The binder covers a surface of a HIT domain-containing protein formed by the start of the chain, a short helix and a neighbouring patch of strands and loops. Hydrophobic side chains lie there among acidic and basic ones. The binder is a 115-residue nanobody (VHH), numbered sequentially along its chain rather than by an antibody scheme.

Target sequence: MTTVFTRIINGELPGRFVYRDDEVVAFLTIEPLRYGHVLVVPVEEVDRWTDLSPALWARLNEVAQQVGVAVREAFGSARAGYIIAGFDVPHTHIHVFPTDRMSEYDFSRAMAMDATDPELMDDAANRIRAALGTDAEGRPQ

Starting nanobody: EVQLVESGGGLVQAGESLRLSCAASGSIASFAVVGWYRQPPGKQREGVAAIFGEDIIDYAESVKGRFAISKANAKNTVYLQMNSLRPEDTAVYYCKVEGMVHSYWGQGTQVTVSS

All structures and effects on binding described here come from computation, not experiment. Mutations are always in the binder, and each design is built on and compared with the baseline, the best design so far.

## Design 1: V101T

Binder V101, in CDR3, rests against target E31 and F107, and its backbone hydrogen-bonds to E31. With threonine, predicted binding is essentially unchanged. The similarly shaped side chain keeps these contacts, and an added hydrogen bond to the E31 backbone brings no evident benefit. The baseline stays.

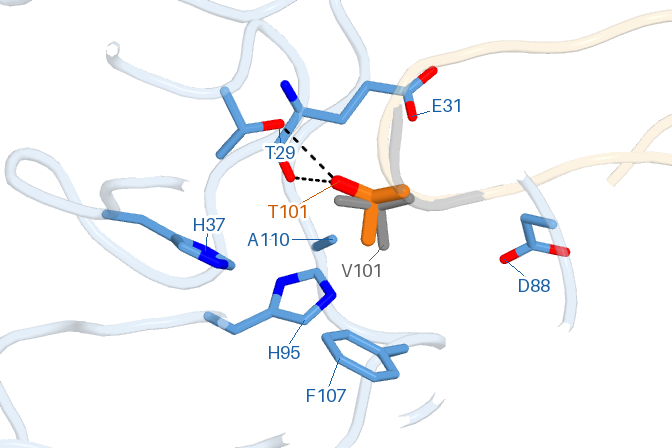
V101T near target E31 and F107, with the old side chain gray, the new one orange and target residues blue. In every panel, a dashed line is a polar contact in that particular model; only those that persist from model to model count as bonds in the text.

## Design 2: I56R

In CDR2, I56 lies against target E12. Arginine makes a far poorer predicted binder and is dropped. No reliable bound structure emerges, so the cause is uncertain, but repulsion from nearby target R7 may outweigh any attraction to E12.

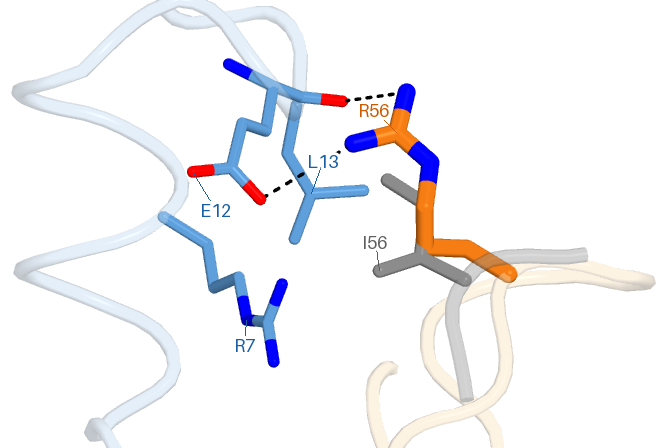
I56R with target R7, E12 and L13.

## Design 3: A32T

A32, in CDR1, only grazes target V4 and I30. The design comes out level in the prediction. Threonine sits more fully against V4, apparently too small a gain to matter, and is not kept.

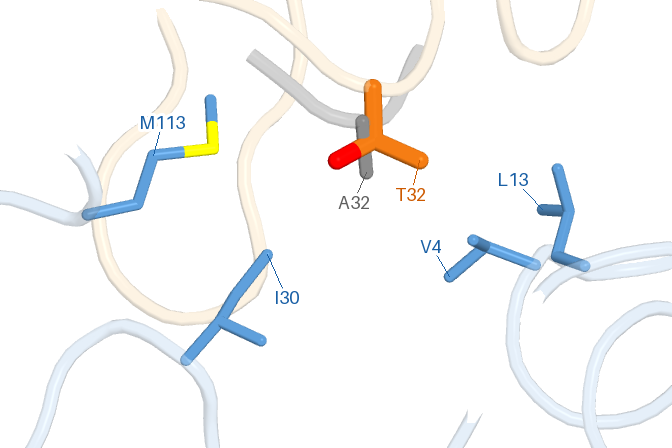
A32T with target V4, L13, I30 and M113.

## Design 4: V33R/V101I

Binder V33 touches target V4, while V101 meets target E31 and F107. The pair scores about even with the baseline, which stands. Arginine leaves V4 and just brushes target M1 and T2, isoleucine additionally reaches target H95, and binder F52 picks up T2. The effects may be small or may cancel.

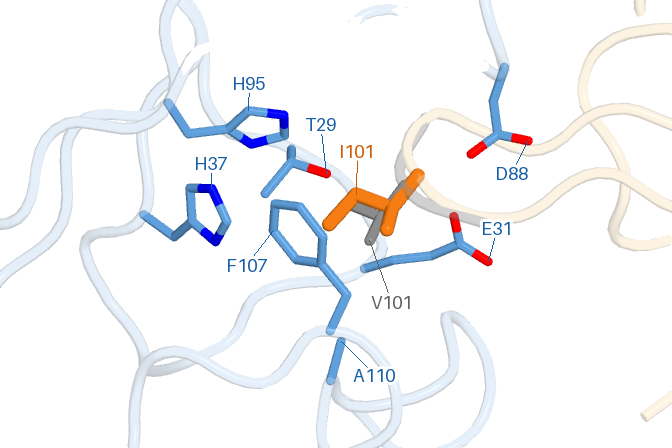
V101I with target E31, H95 and F107.

## Design 5: D58E/G99A

D58, in CDR2, contacts target M1 and forms a salt bridge with R7. G99, in CDR3, hardly reaches target E31 and V89. The modelled interface improves greatly, and this becomes the baseline.

The longer glutamate retains the salt bridge and hydrogen-bonds to both the backbone and side chain of target T2. Alanine's methyl group settles against target E31 and M113. Elsewhere, binder F31 gains M113, F52 gains T2, and H102 adds a hydrogen bond to E31. Longer reach and better filling could both help, but this design cannot separate them.

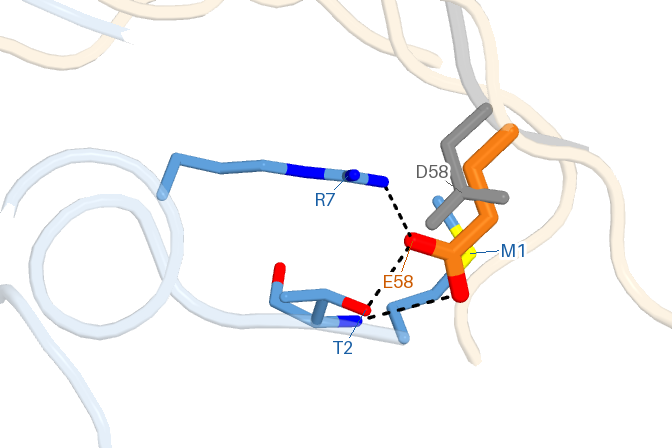
D58E with target M1, T2 and R7.

## Design 6: S30I/I56L

Binder S30 skims target M113, and I56 now lies against target R7 and E12. Predicted binding hardly moves, so neither mutation is retained. Leucine preserves the contacts at 56. The isoleucine at 30 reaches target D114, but binder F31 and A99 lose M113, possibly an even trade.

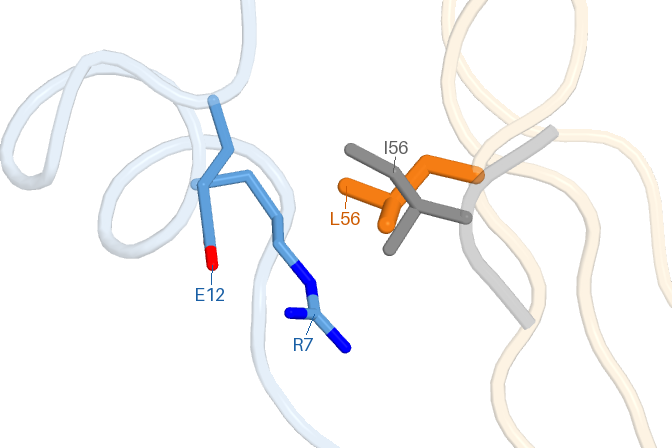
I56L with target R7 and E12.

## Design 7: H102R

Binder H102 contacts target E31, hydrogen-bonding to it through backbone and side chain, and also bonds to the backbone of target F107. Arginine comes out ahead in the prediction and joins the baseline.

It keeps the packing and backbone bond with E31, loses the other hydrogen bonds and forms no salt bridge. Binder M100 exchanges target F5 for I8, while V101 gains F5 and L39, and CDR2 sheds some packing. A resettling of CDR3 may be responsible, though the contacts offer no clear explanation.

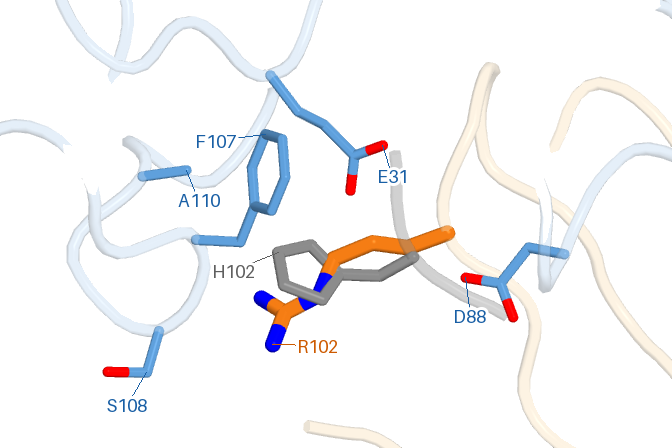
H102R with target E31, D88 and F107.

## Design 8: E98F/R102Q

Binder E98 lightly touches target V4 and V89, and R102 sits against target E31. Together the mutations are predicted to destabilize the complex severely, and both are discarded.

Phenylalanine contacts target V4, D88 and V89, while glutamine keeps the backbone bond to E31 and engages F107. However, binder F52 loses target T2, and E58 loses its packing and side-chain bond there. The bulky ring may push CDR2 out of register, although neither mutation can be blamed alone.

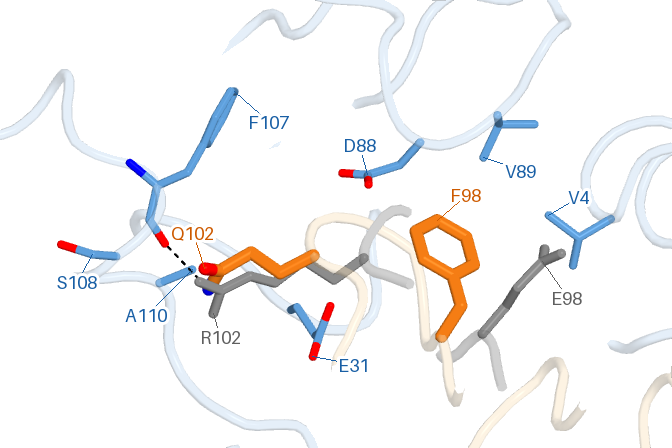
R102Q and E98F with target V4, E31, D88, V89 and F107.

## Design 9: F52Y/E98Q

F52, in CDR2, nestles among target T2, R7 and L13, while E98 has only its faint contact with target V4 and V89. The result is a better predicted binder, and both mutations carry forward.

Tyrosine preserves the ring's packing and adds a hydrogen bond to the T2 backbone. Glutamine rests on V4 and removes a negative charge near target D88. Either could account for the gain, which comes despite binder R102 losing its packing with target E31 and S103 losing a backbone bond to D88.

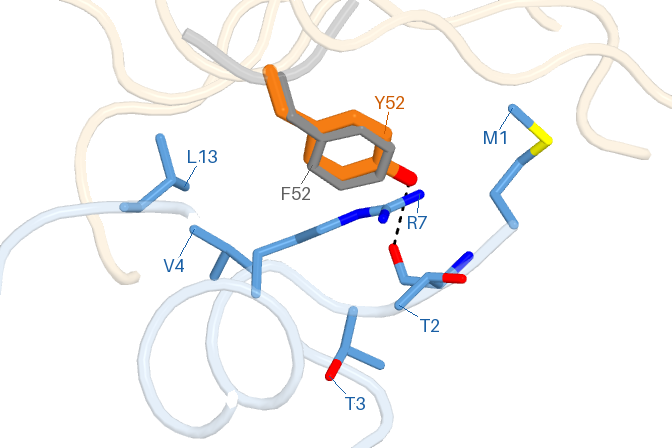
F52Y with target T2, R7 and L13.

## Design 10: Y52R

Binder Y52 holds target T2, R7 and L13 through packing and its bond to the T2 backbone. With arginine, the design scores far below the baseline and is set aside. Its placement on the target cannot be trusted. Losing the aromatic ring while bringing a positive charge beside R7 is a plausible cause.

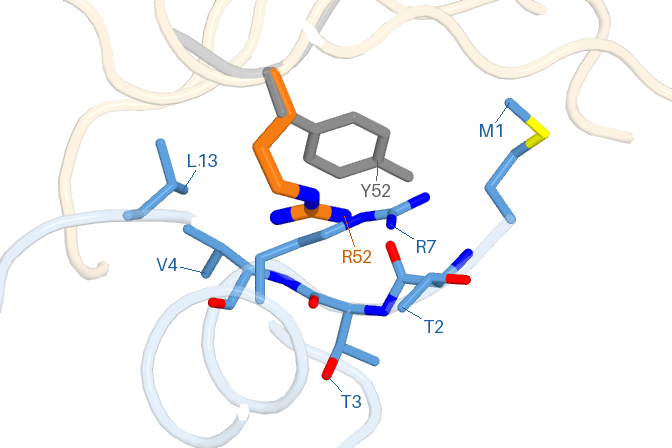
Y52R laid onto the earlier design's pose, with target T2, R7 and L13.

## Design 11: F31Y/R102L

Binder F31 leans on target M113, and R102 bonds through its backbone to target E31. The prediction shows no real difference, leaving the baseline in place. Tyrosine still meets M113, and leucine keeps the backbone bond while resting against E31. This suggests that position 102 does not need a positive charge.

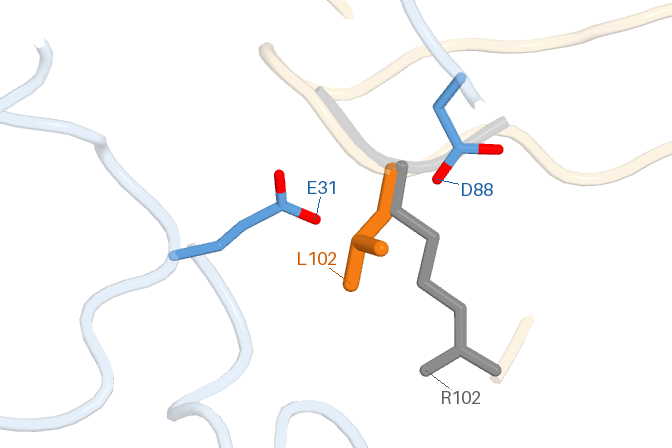
R102L with target E31 and D88.

## Design 12: S103R

Binder S103 makes only glancing contact with target D88. Arginine scores on a par with the baseline and is not adopted. It gains a salt bridge, packing and a backbone bond with D88, plus a bond to the target F87 backbone. Binder Q98 trades V4 for the D88 backbone. The cost of ordering and desolvating a long charged side chain may offset these additions.

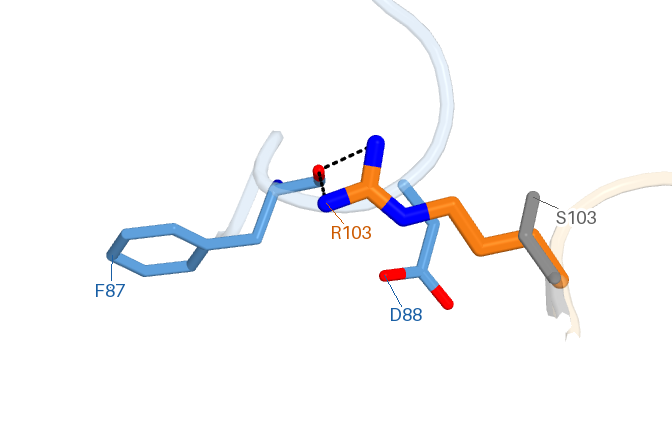
S103R with target F87 and D88.

## Design 13: V33I/G53K

Binder V33 rests on target V4, and G53 lies just within reach of target L13. The modelled interface deteriorates sharply, so the baseline is unchanged.

Isoleucine still contacts V4, and lysine scarcely engages L13. Despite small gains elsewhere, binder Y52 loses its packing with target T2 and Q98 loses V4. Crowding at 33 or a CDR2 turn that needs glycine could be responsible.

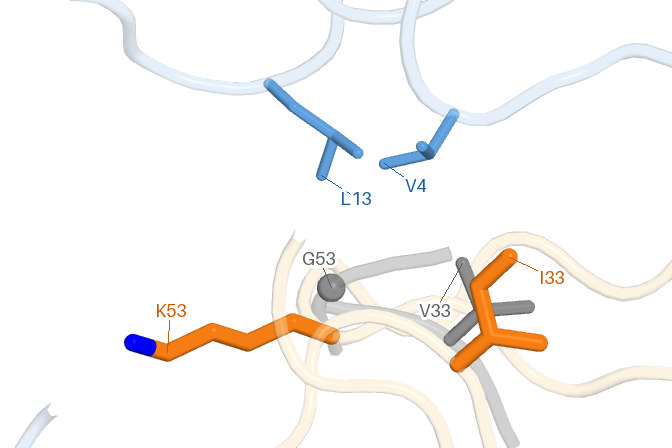
V33I and G53K with target V4 and L13.

## Design 14: E58D

Binder E58 touches target M1, pairs with R7 and hydrogen-bonds to the backbone and side chain of T2. Reverting to aspartate comes out behind in the prediction, so glutamate stays. The shorter acid keeps M1, R7 and the T2 backbone but loses the bond to the T2 side chain. This isolates a contribution from E58, most likely through its reach.

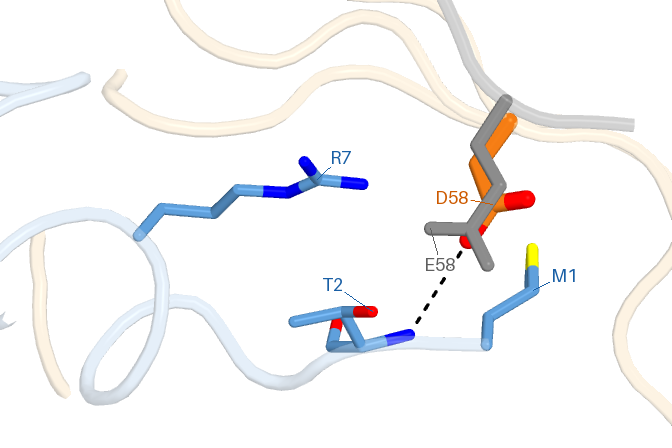
E58D with target M1, T2 and R7.

## Design 15: Y52H/A99L

Binder Y52 spans target T2, R7 and L13, and A99 fits against target E31 and M113. This combination is a much poorer predicted binder and is not kept. Histidine retains only R7, and leucine only E31. The smaller ring probably underfills its site and leucine may be too bulky, but their shares are unknown.

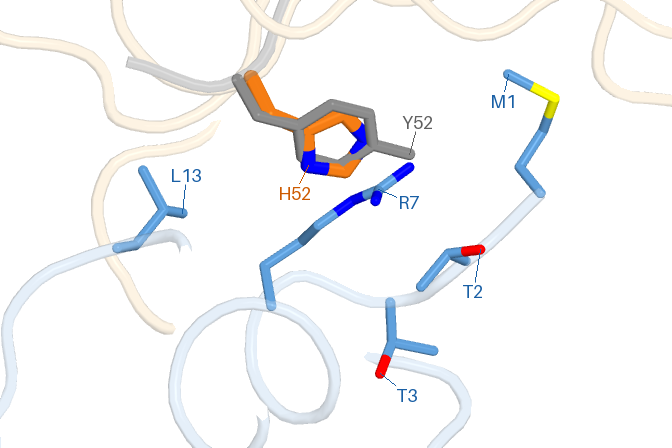
Y52H with target T2, R7 and L13.

## What the predictions favor

The best design overall is design 9, which carries F52Y/D58E/E98Q/G99A/H102R. It scores far above the starting nanobody, with a confidently modelled interface.

Final nanobody: EVQLVESGGGLVQAGESLRLSCAASGSIASFAVVGWYRQPPGKQREGVAAIYGEDIIEYAESVKGRFAISKANAKNTVYLQMNSLRPEDTAVYYCKVQAMVRSYWGQGTQVTVSS

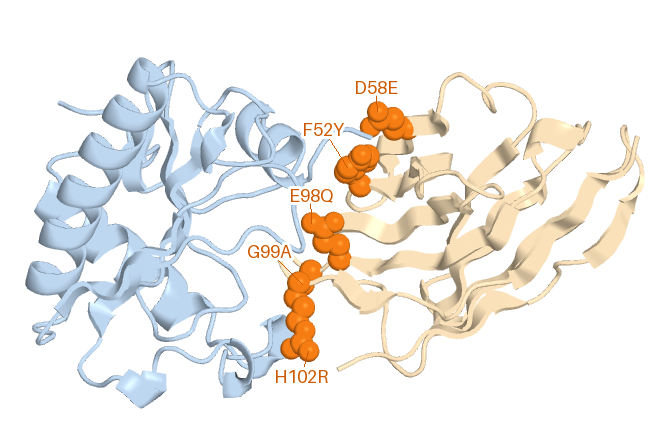
The final complex, with the target pale blue, the binder pale orange and side chains that differ from the start as orange spheres.

In CDR2, the predictions favor a large aromatic at 52 against target T2, R7 and L13, an acid at 58 long enough to engage both R7 and the T2 side chain, and an aliphatic residue at 56. Tyrosine at 52 and glutamine at 98 are supported only as a pair.

In CDR3, the favored arrangement has alanine at 99, never tested alone, against target E31 and M113. Binder M100, never varied, fills the hydrophobic patch of target I8, F27, T29, I30 and L39. Position 101 appears to accept several branched side chains. At 102, the backbone bond to target E31 persists with every side chain tried, and arginine or leucine appears suitable.

Avoid arginine at 52 or 56, near target R7, and be wary of added bulk at 53, 98 or 99, although that evidence comes from paired mutations. Extra polar contacts from 101 or 103 bring no predicted gain, while the sharply poorer designs with interpretable structures all weaken the hold on target T2.